# Fitting an antibody to an acidic face of actinorhodin polyketide synthase

Carboxylates are costly to bury unless they find new partners, while hydrophobic side chains gain from being covered. This site on the *Streptomyces* actinorhodin polyketide synthase has both, with acidic stretches beside a greasy helix, so an antibody Fv had to satisfy two chemistries at once. All structures and binding outcomes here were computed, not measured.

Target sequence: MNEFSLDRLKQLLQECGEQDESVDIDLSGNIDDVAFDDLGIDSLALFNIFVMIEREYSVGLSYDVGIEAETPSQLVQVVGRAIAAAAHGKP

Starting Fv: VH: QVQLVQSGGEVKKPGASVKVSCKASGYTFTDGRISWVRQAPGQGLEWMGWIKPRRGRTNYEQKFQGRVTMTTDTSTGTAYMELRSLTSDDTAVYYCARDPGNFRNPEAARVLVVWGQGTTVTVSS VL: DIQLTQSPDSLAVSLGERATINCKSSQSLLHSNLELNLLAWYQQKPGQPPKLLIYWASSLASGVPDRFSGSGSGTDFTLTISSLQAEDVAVYYCQQIRSGRQTFGGGTKVDIK

Modelled complex:
């Protein structure tokens, strides 16, 4: 079972910035509790991150409901719960 | 209700500067971006740049780099665009427009959802 | 830099008939990972600021009548008004949202014939 880590999220954020010139990512320093908007991640970029995570971990992240995560640390927690739920047969 | 209310029209001489204000209300001002777009008489829309109020980051169209300064005052929820060294080619209606940047609403990302009423700037000798 | 070319520059269409507006991009507007075409359409009526009509090339913005539709992919896009109404007289602009520069097409004026 692959766990979703903050290190993996940082890799996805870097990949997102390479795909999209509109994404002005600032990953310097400690980003764990910095809001995505303050990191240069707009809502389309965050949507892309959700899609990448859903594909990699075979989980469902509701866009409207799952956007309780405003920071990288919060997103790692939400995804971790979704992965755990999927492993126990929950949708 | 989200609103952008701009300052009144101005008449300027060549070489002068103009500073247009855009007062935002009805949302958290530090969320998203404010773009500035101008429209010369009988012409199309020309994007000038955007500013993110949260940290004051800007992205200017190359044509305006060096002549434009975009700023915000978060205490009043107001964005400003200053254009320097005016020529008659700068005669236009200047609009501010909100790009919400709200990750709860990706369909609104990078599109200009709410527009100010426009500010007419006339540059003549 | 991404350039957008709209055609025609102006169009006259009889009430109730179809109006078709084209927008061509110098570079693909397809977001490879999301598989979304990052193009928007705006309507600007005389004396008014622009109003958003379409995002992601084909998705209707809230409150926009369903006679408006968008289509196309990659570099070639179309805005269609299936049955022109009097209130649809306006200039229409496409906008690319693929890059941070948010550039617009030159506009297409739609009038009643």
């Amino acid at each position: 079972m692959n766990e979703f880590s903050l290190d993996r999220l940082k890799q996805l954020l870097q990949e997102c910035g390479e795909q999209d010139e509109s994404v002005d990512i600032d990953l310097s320093g400690n980003i764990d509790d910095v809001a995505f908007d303050d990191l240069g991640i707009d809502s389309l970029a965050l949507f892309n991150i959700f899609v990448m995570i859903e594909r990699e971990y075979s989980v469902g992240l509701s866009y409207d409901v799952g956007i309780e995560a405003e920071t990288p640390s919060q997103l790692v927690q939400v995804v971790g719960r979704a992965i755990a739920a999927a492993a126990h047969g929950k949708p | 209700q989200v609103q952008l209310v701009q300052s009144g029209g101005e008449v300027k001489k060549p070489g002068a500067s103009v500073k247009v204000s855009c007062k935002a209300s009805g949302y958290t001002f530090t969320d998203g971006r404010i773009s500035w777009v101008r429209q010369a008489p009988g012409q199309g829309l020309e994007w000038m740049g955007w500013i993110k109020p949260r940290r004051g980051r800007t992205n200017y169209e190359q044509k305006f780099q060096g002549r434009v300064t975009m700023t915000t005052d978060t205490s009043t929820g107001t964005a400003y665009m200053e254009l320097r060294s005016l020529t008659s080619d700068d005669t236009a209606v200047y609009y501010c427009a909100r790009d919400p940047g709200n990750f709860r609403n990706p369909e609104a990302a990078r599109v200009l959802v709410v527009w100010g009423q426009g500010t007419t700037v006339t540059v003549s000798s | 830099d991404i350039q957008l070319t709209q055609s025609p520059d102006s169009l006259a269409v009889s009430l109730g008939e179809r109006a078709t507006i084209n927008c061509k991009s110098s570079q693909s507007l397809l977001h490879s990972n999301l598989e979304l075409n990052l193009l928007a359409w705006y309507q600007q009526k005389p004396g008014q600021p622009p109003k958003l009509l379409i995002y992601w090339a084909s998705s209707l913005a809230s409150g926009v009548p369903d006679r408006f539709s968008g289509s196309g992919s990659g570099t070639d896009f179309t805005l269609t008004i299936s049955s022109l109404q009097a209130e649809d007289v306006a200039v229409y602009y496409c906008q690319q949202i693929r890059s941070g520069r948010q550039t617009f097409g030159g506009g297409t004026k739609v009038d009643i014939k």

HC and LC mark heavy- and light-chain residues, numbered sequentially along each chain. Residues without a prefix are the target's.

Initially, HC R54 paired with D37 and D38, and HC R110 with D20 and D42. LC L34 lay against L44, F47, N48 and V51. Each variant was built on the current lead and compared with it.

## The third CDR loops and their neighbors

HC R104→V / LC I97→L seemed not to matter for predicted binding. In CDR-H3, valine touched Y63 where arginine had touched I67, and in CDR-L3 the leucine gave up only a glancing contact with S22. The starting design remained the lead.

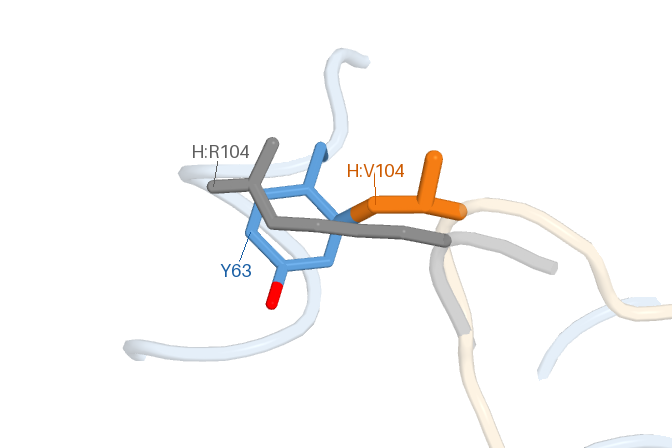
HC R104→V near Y63, with the old binder overlaid on the new pose (old side chain gray, new orange, target blue). These views use one predicted model apiece and draw its polar contacts as dashes; the description keeps to bonds found in a majority of the models.

HC K52→N / LC I97→V / LC G100→R was predicted to favor binding and became the current lead. In CDR-H2, asparagine hydrogen-bonded to D37, which lysine had only brushed. The valine's backbone bonded to S22, and arginine reached D24 for a salt bridge that glycine could not offer. HC R33 also gained bridges to D37 and D42. Better pairing of carboxylates is a plausible reason, though no change was isolated.

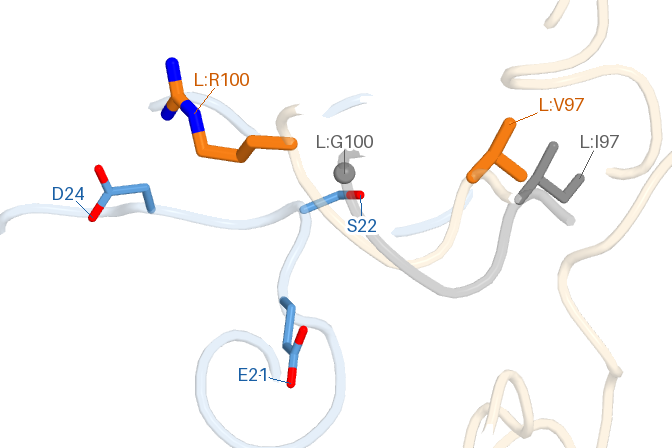
LC G100→R and LC I97→V with E21, S22 and D24.

The bottom line on HC P106→I / LC S32→N / LC S99→E was poorer predicted binding. Isoleucine extended the proline's F47 contact to S43, L44 and Y63, but HC F103 slipped off F47 and F50. LC N32 lost a faint touch on Q19. The glutamate lost serine's backbone bond to S22 and brought negative charge to an acidic loop, a possible penalty.

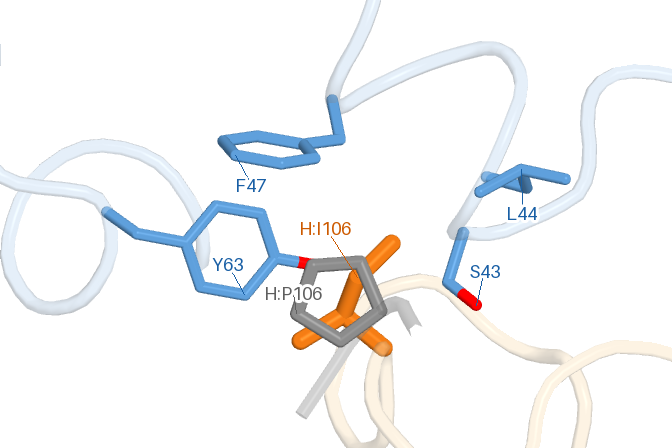
HC P106→I with S43, L44, F47 and Y63.

HC R33→Y / HC R55→N / HC P106→F seemed to hurt modelled binding. Tyrosine in CDR-H1 still rested on D42 but could not keep the salt bridges to it and D37. Asparagine surrendered the bridge to D38, and phenylalanine, despite its size, found no stable partner where proline had met F47. Lost charge pairing may have contributed.

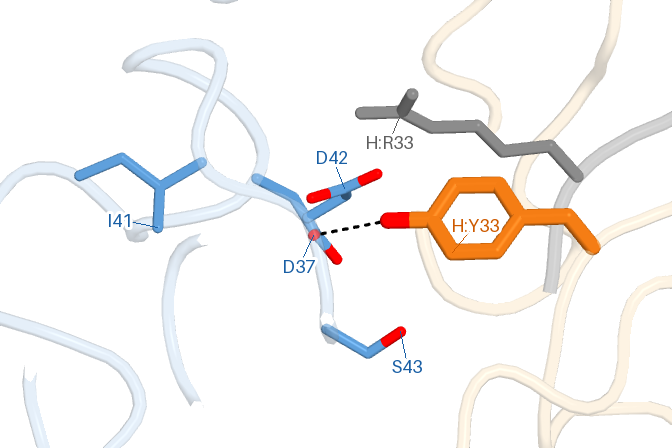
HC R33→Y with D37, I41, D42 and S43.

## Around the L44 helix

HC F103→Y / LC L34→W / LC R100→I was strongly unfavorable for predicted binding, and the complex could not be modelled reliably. Previously, HC F103 had lain among L46, F47, F50, Y63 and G66, LC L34 had covered the helix, and LC R100 had paired with D24. Crowding or lost charge could be responsible, but there was no trustworthy structure to check.

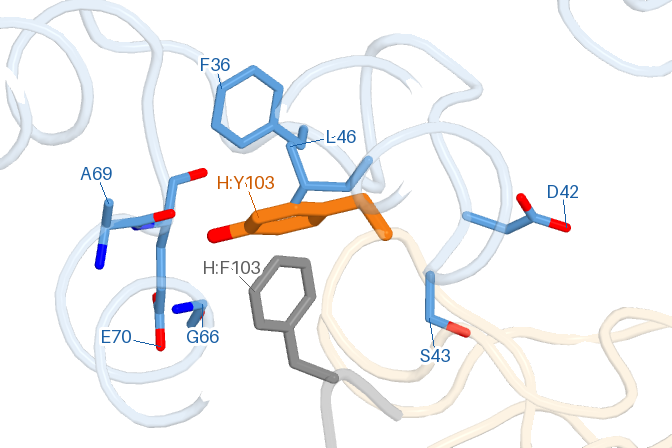
HC F103→Y overlaid on the earlier design's pose, near S43, L46, G66 and A69.

LC N33→D / LC L38→S / LC S99→G came out with much poorer predicted binding. In CDR-L1, aspartate gained a salt bridge to R55 but lost asparagine's contacts with N48 and Q19. Serine scarcely reached L44, which leucine had covered, while glycine kept the backbone bond to S22. The new ion pair apparently could not offset the losses.

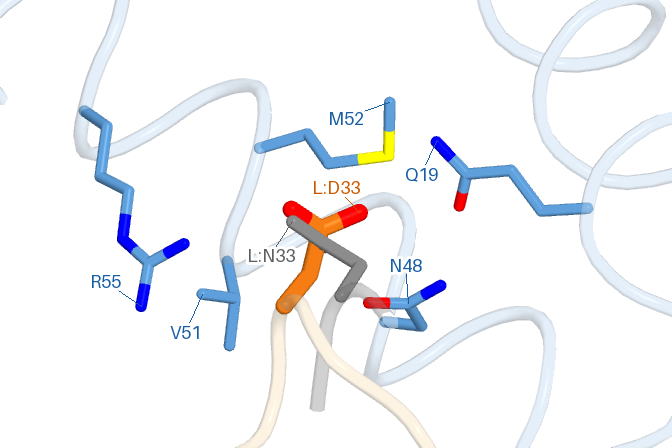
LC N33→D with Q19, N48, V51, M52 and R55.

HC R57→S / LC L34→D / LC R98→T appeared to hurt computed binding badly, leaving no dependable model of the complex. HC R57 had bonded to the D37 backbone, and LC R98 had held S22 through its main chain. A carboxylate should be a poor substitute for leucine against L44, F47 and V51, although its share of the damage is unknown.

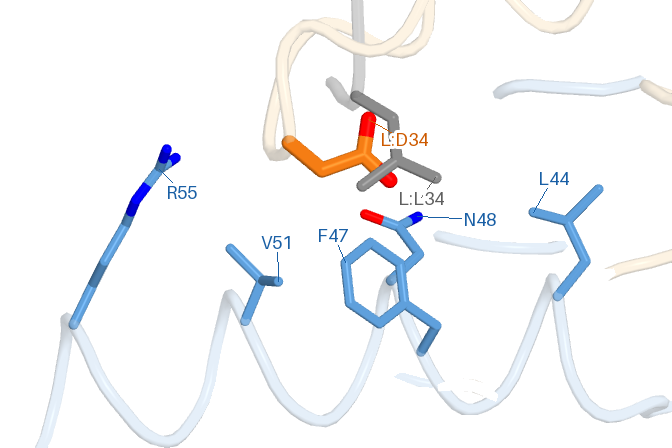
LC L34→D with L44, F47, N48, V51 and R55.

## The rim and the center of the footprint

HC N105→D / LC Q102→W had a favorable predicted effect and became the current lead. Neither original residue had a lasting contact, and the replacements merely grazed the target, aspartate at S43 and Y63 and tryptophan at S22. Elsewhere, LC R98 gained a bond to the Q19 backbone while HC R33 lost its D37 bridge. These contacts do not clearly explain the gain.

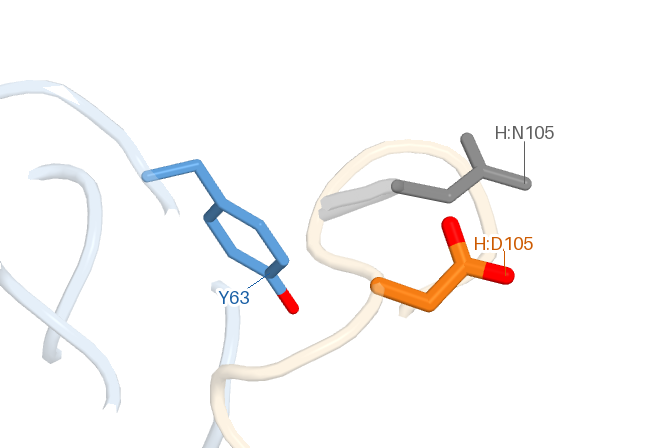
HC N105→D near Y63.

For HC R110→P / LC L38→V, the bottom line was far poorer predicted binding. The CDR-H3 arginine had bridged both D20 and D42 while lying against L44, whereas proline just skimmed S43. Valine kept the leucine's L44 contact, so the arginine's loss is the likelier cause, perhaps compounded by proline's constraint on the backbone.

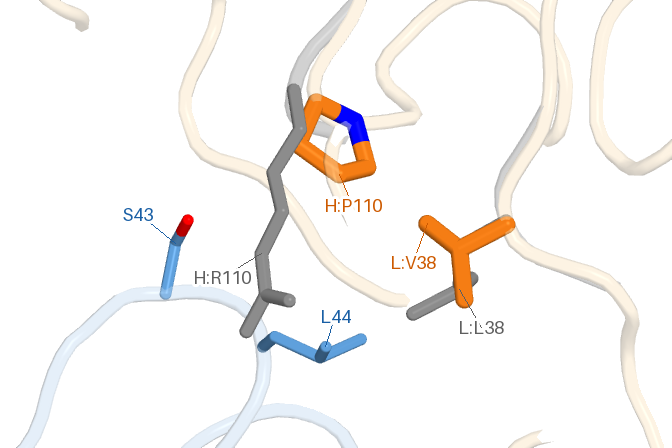
HC R110→P and LC L38→V near S43 and L44, with the old binder overlaid on the new pose.

HC R55→N / HC F103→R / LC L36→I seemed to help modelled binding and was carried forward as the current lead. Asparagine exchanged the D38 salt bridge for hydrogen bonds to D38 and the D37 backbone. HC R103 replaced phenylalanine's packing on S43, L46 and G66 with backbone-mediated bonds to Y63 and I67. Isoleucine settled onto L44, and the backbones of HC G101 and HC D105 bonded to S43. HC R55→N had also appeared in a losing variant, so its value cannot be separated from its companions.

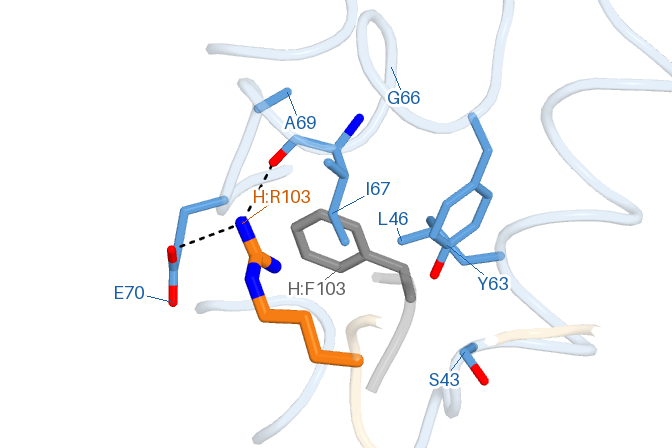
HC F103→R with S43, L46, Y63, G66 and I67.

HC R104→T / LC L34→P / LC S99→L was predicted to be strongly unfavorable. Threonine stayed as peripheral as the arginine, and LC L99 kept the S22 backbone bond while adding contact with E21. Proline retained L44 and F47 but lost N48 and V51. Reduced helix coverage is a reasonable suspect, since the other variants replacing LC L34 also fared very badly.

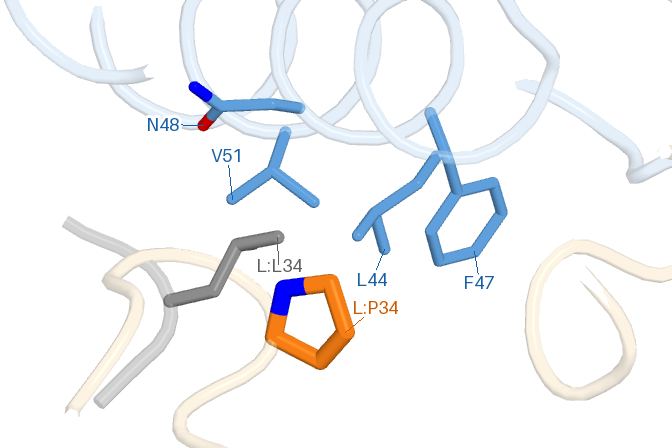
LC L34→P with L44, F47, N48 and V51.

## The acidic patches and nearby loops

HC N55→I / LC S99→N / LC R100→W ended in much poorer predicted binding. Isoleucine lay against D38 with no side-chain donor to replace the asparagine's hydrogen bonds, and LC N99 lost the S22 bond. Tryptophan covered E21 and S22 but forfeited the D24 bridge. Nonpolar bulk probably served these carboxylates less well than polar partners had.

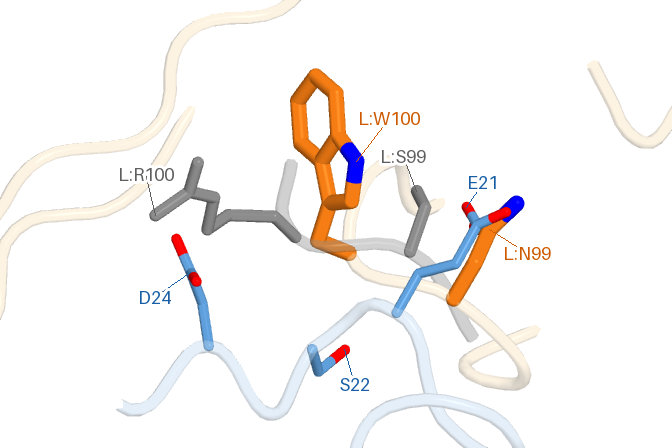
LC R100→W and LC S99→N with E21, S22 and D24.

HC N52→T / HC P106→S / LC V97→I seemed to weaken predicted binding. The shorter threonine lost the hydrogen bond to D37, and serine kept only Y63 from proline's contacts with S43, F47 and Y63. Isoleucine gained a backbone bond to S22, but HC R33 and HC R54 lost salt bridges, suggesting a wider loosening of the heavy chain's hold.

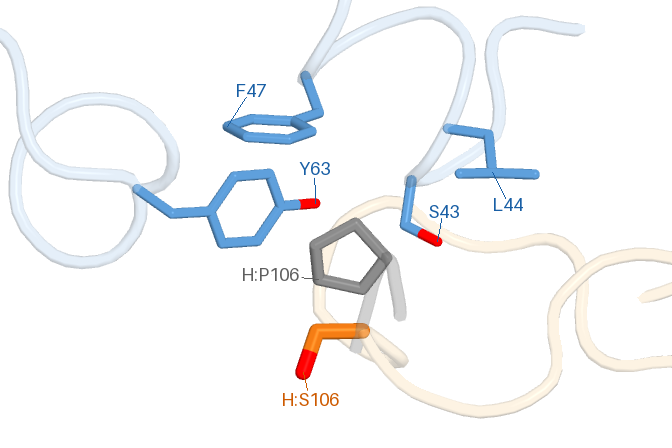
HC P106→S with S43, L44, F47 and Y63.

The predicted effect of HC R104→E / LC S99→A was neutral, so the lead stood. HC R104 had only skirted the target, which may be why even charge reversal was tolerated. Alanine preserved the backbone bond to S22, suggesting that the serine hydroxyl was dispensable.

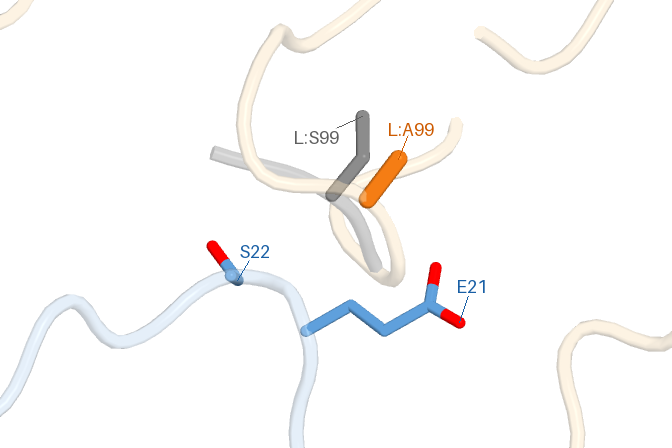
LC S99→A with E21 and S22.

The verdict on HC N102→Y / LC R98→E was poorer predicted binding. Tyrosine pressed against D37 and D42, which asparagine had hardly touched. Glutamate lost the arginine's E21 salt bridge and its bonds to the Q19 and S22 backbones. Repulsion from the acidic loop is a likely contributor.

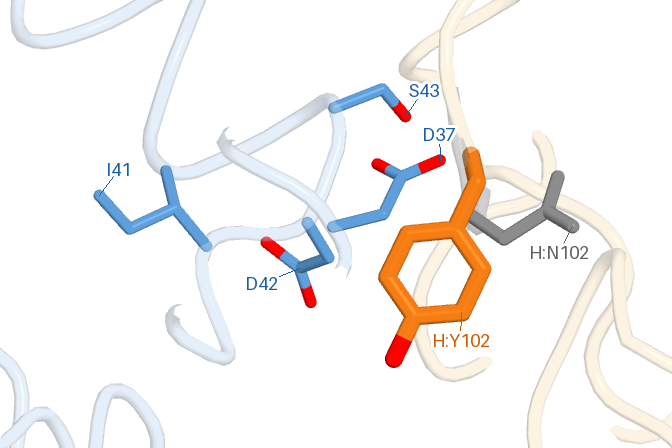
HC N102→Y with D37, I41, D42 and S43.

## What this surface asks of a binder

The best design was the lead produced by HC R55→N / HC F103→R / LC L36→I, which also carried HC K52→N / HC N105→D / LC I97→V / LC G100→R / LC Q102→W. Its interface was modelled confidently, with predicted binding far better than at the start.

Final Fv: VH: QVQLVQSGGEVKKPGASVKVSCKASGYTFTDGRISWVRQAPGQGLEWMGWINPRNGRTNYEQKFQGRVTMTTDTSTGTAYMELRSLTSDDTAVYYCARDPGNRRDPEAARVLVVWGQGTTVTVSS VL: DIQLTQSPDSLAVSLGERATINCKSSQSLLHSNLEINLLAWYQQKPGQPPKLLIYWASSLASGVPDRFSGSGSGTDFTLTISSLQAEDVAVYYCQQVRSRRWTFGGGTKVDIK

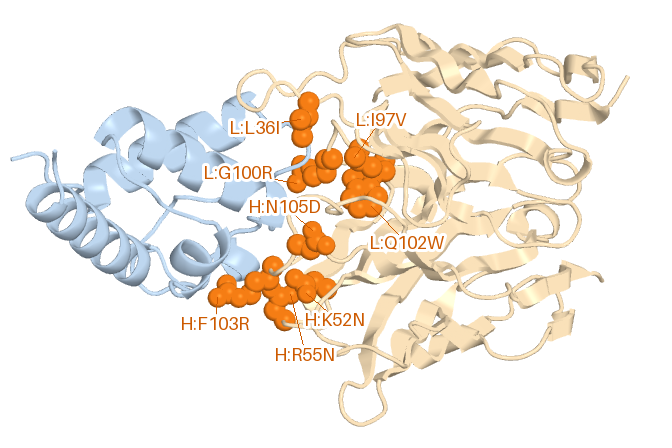
The final complex, target pale blue and binder pale orange, with side chains that differ from the start as orange spheres.

Because changes came in groups, single-position preferences remain inferences. The predictions favor arginines facing the carboxylates: HC R110 at D20 and D42, HC R33 at D42, HC R54 at D37 and E70, LC R98 at E21 and LC R100 at D24. Neutral hydrogen bonding also suits the site, with HC N52 and HC N55 at D37 and D38, LC N33 at N48 and R55, and HC R103 at Y63 and I67.

Over the helix, they favor moderately sized nonpolar side chains: LC L34 across L44, F47 and V51, LC I36 and LC L38 on L44, and HC P106 on F47. Serine or alanine fits LC position 99, while HC position 104 appears permissive.

They argue against putting acids beside the D20–D24 stretch, trading carboxylate partners for hydrophobic bulk, and replacing LC L34 or HC P106, even when the substitute makes more contacts.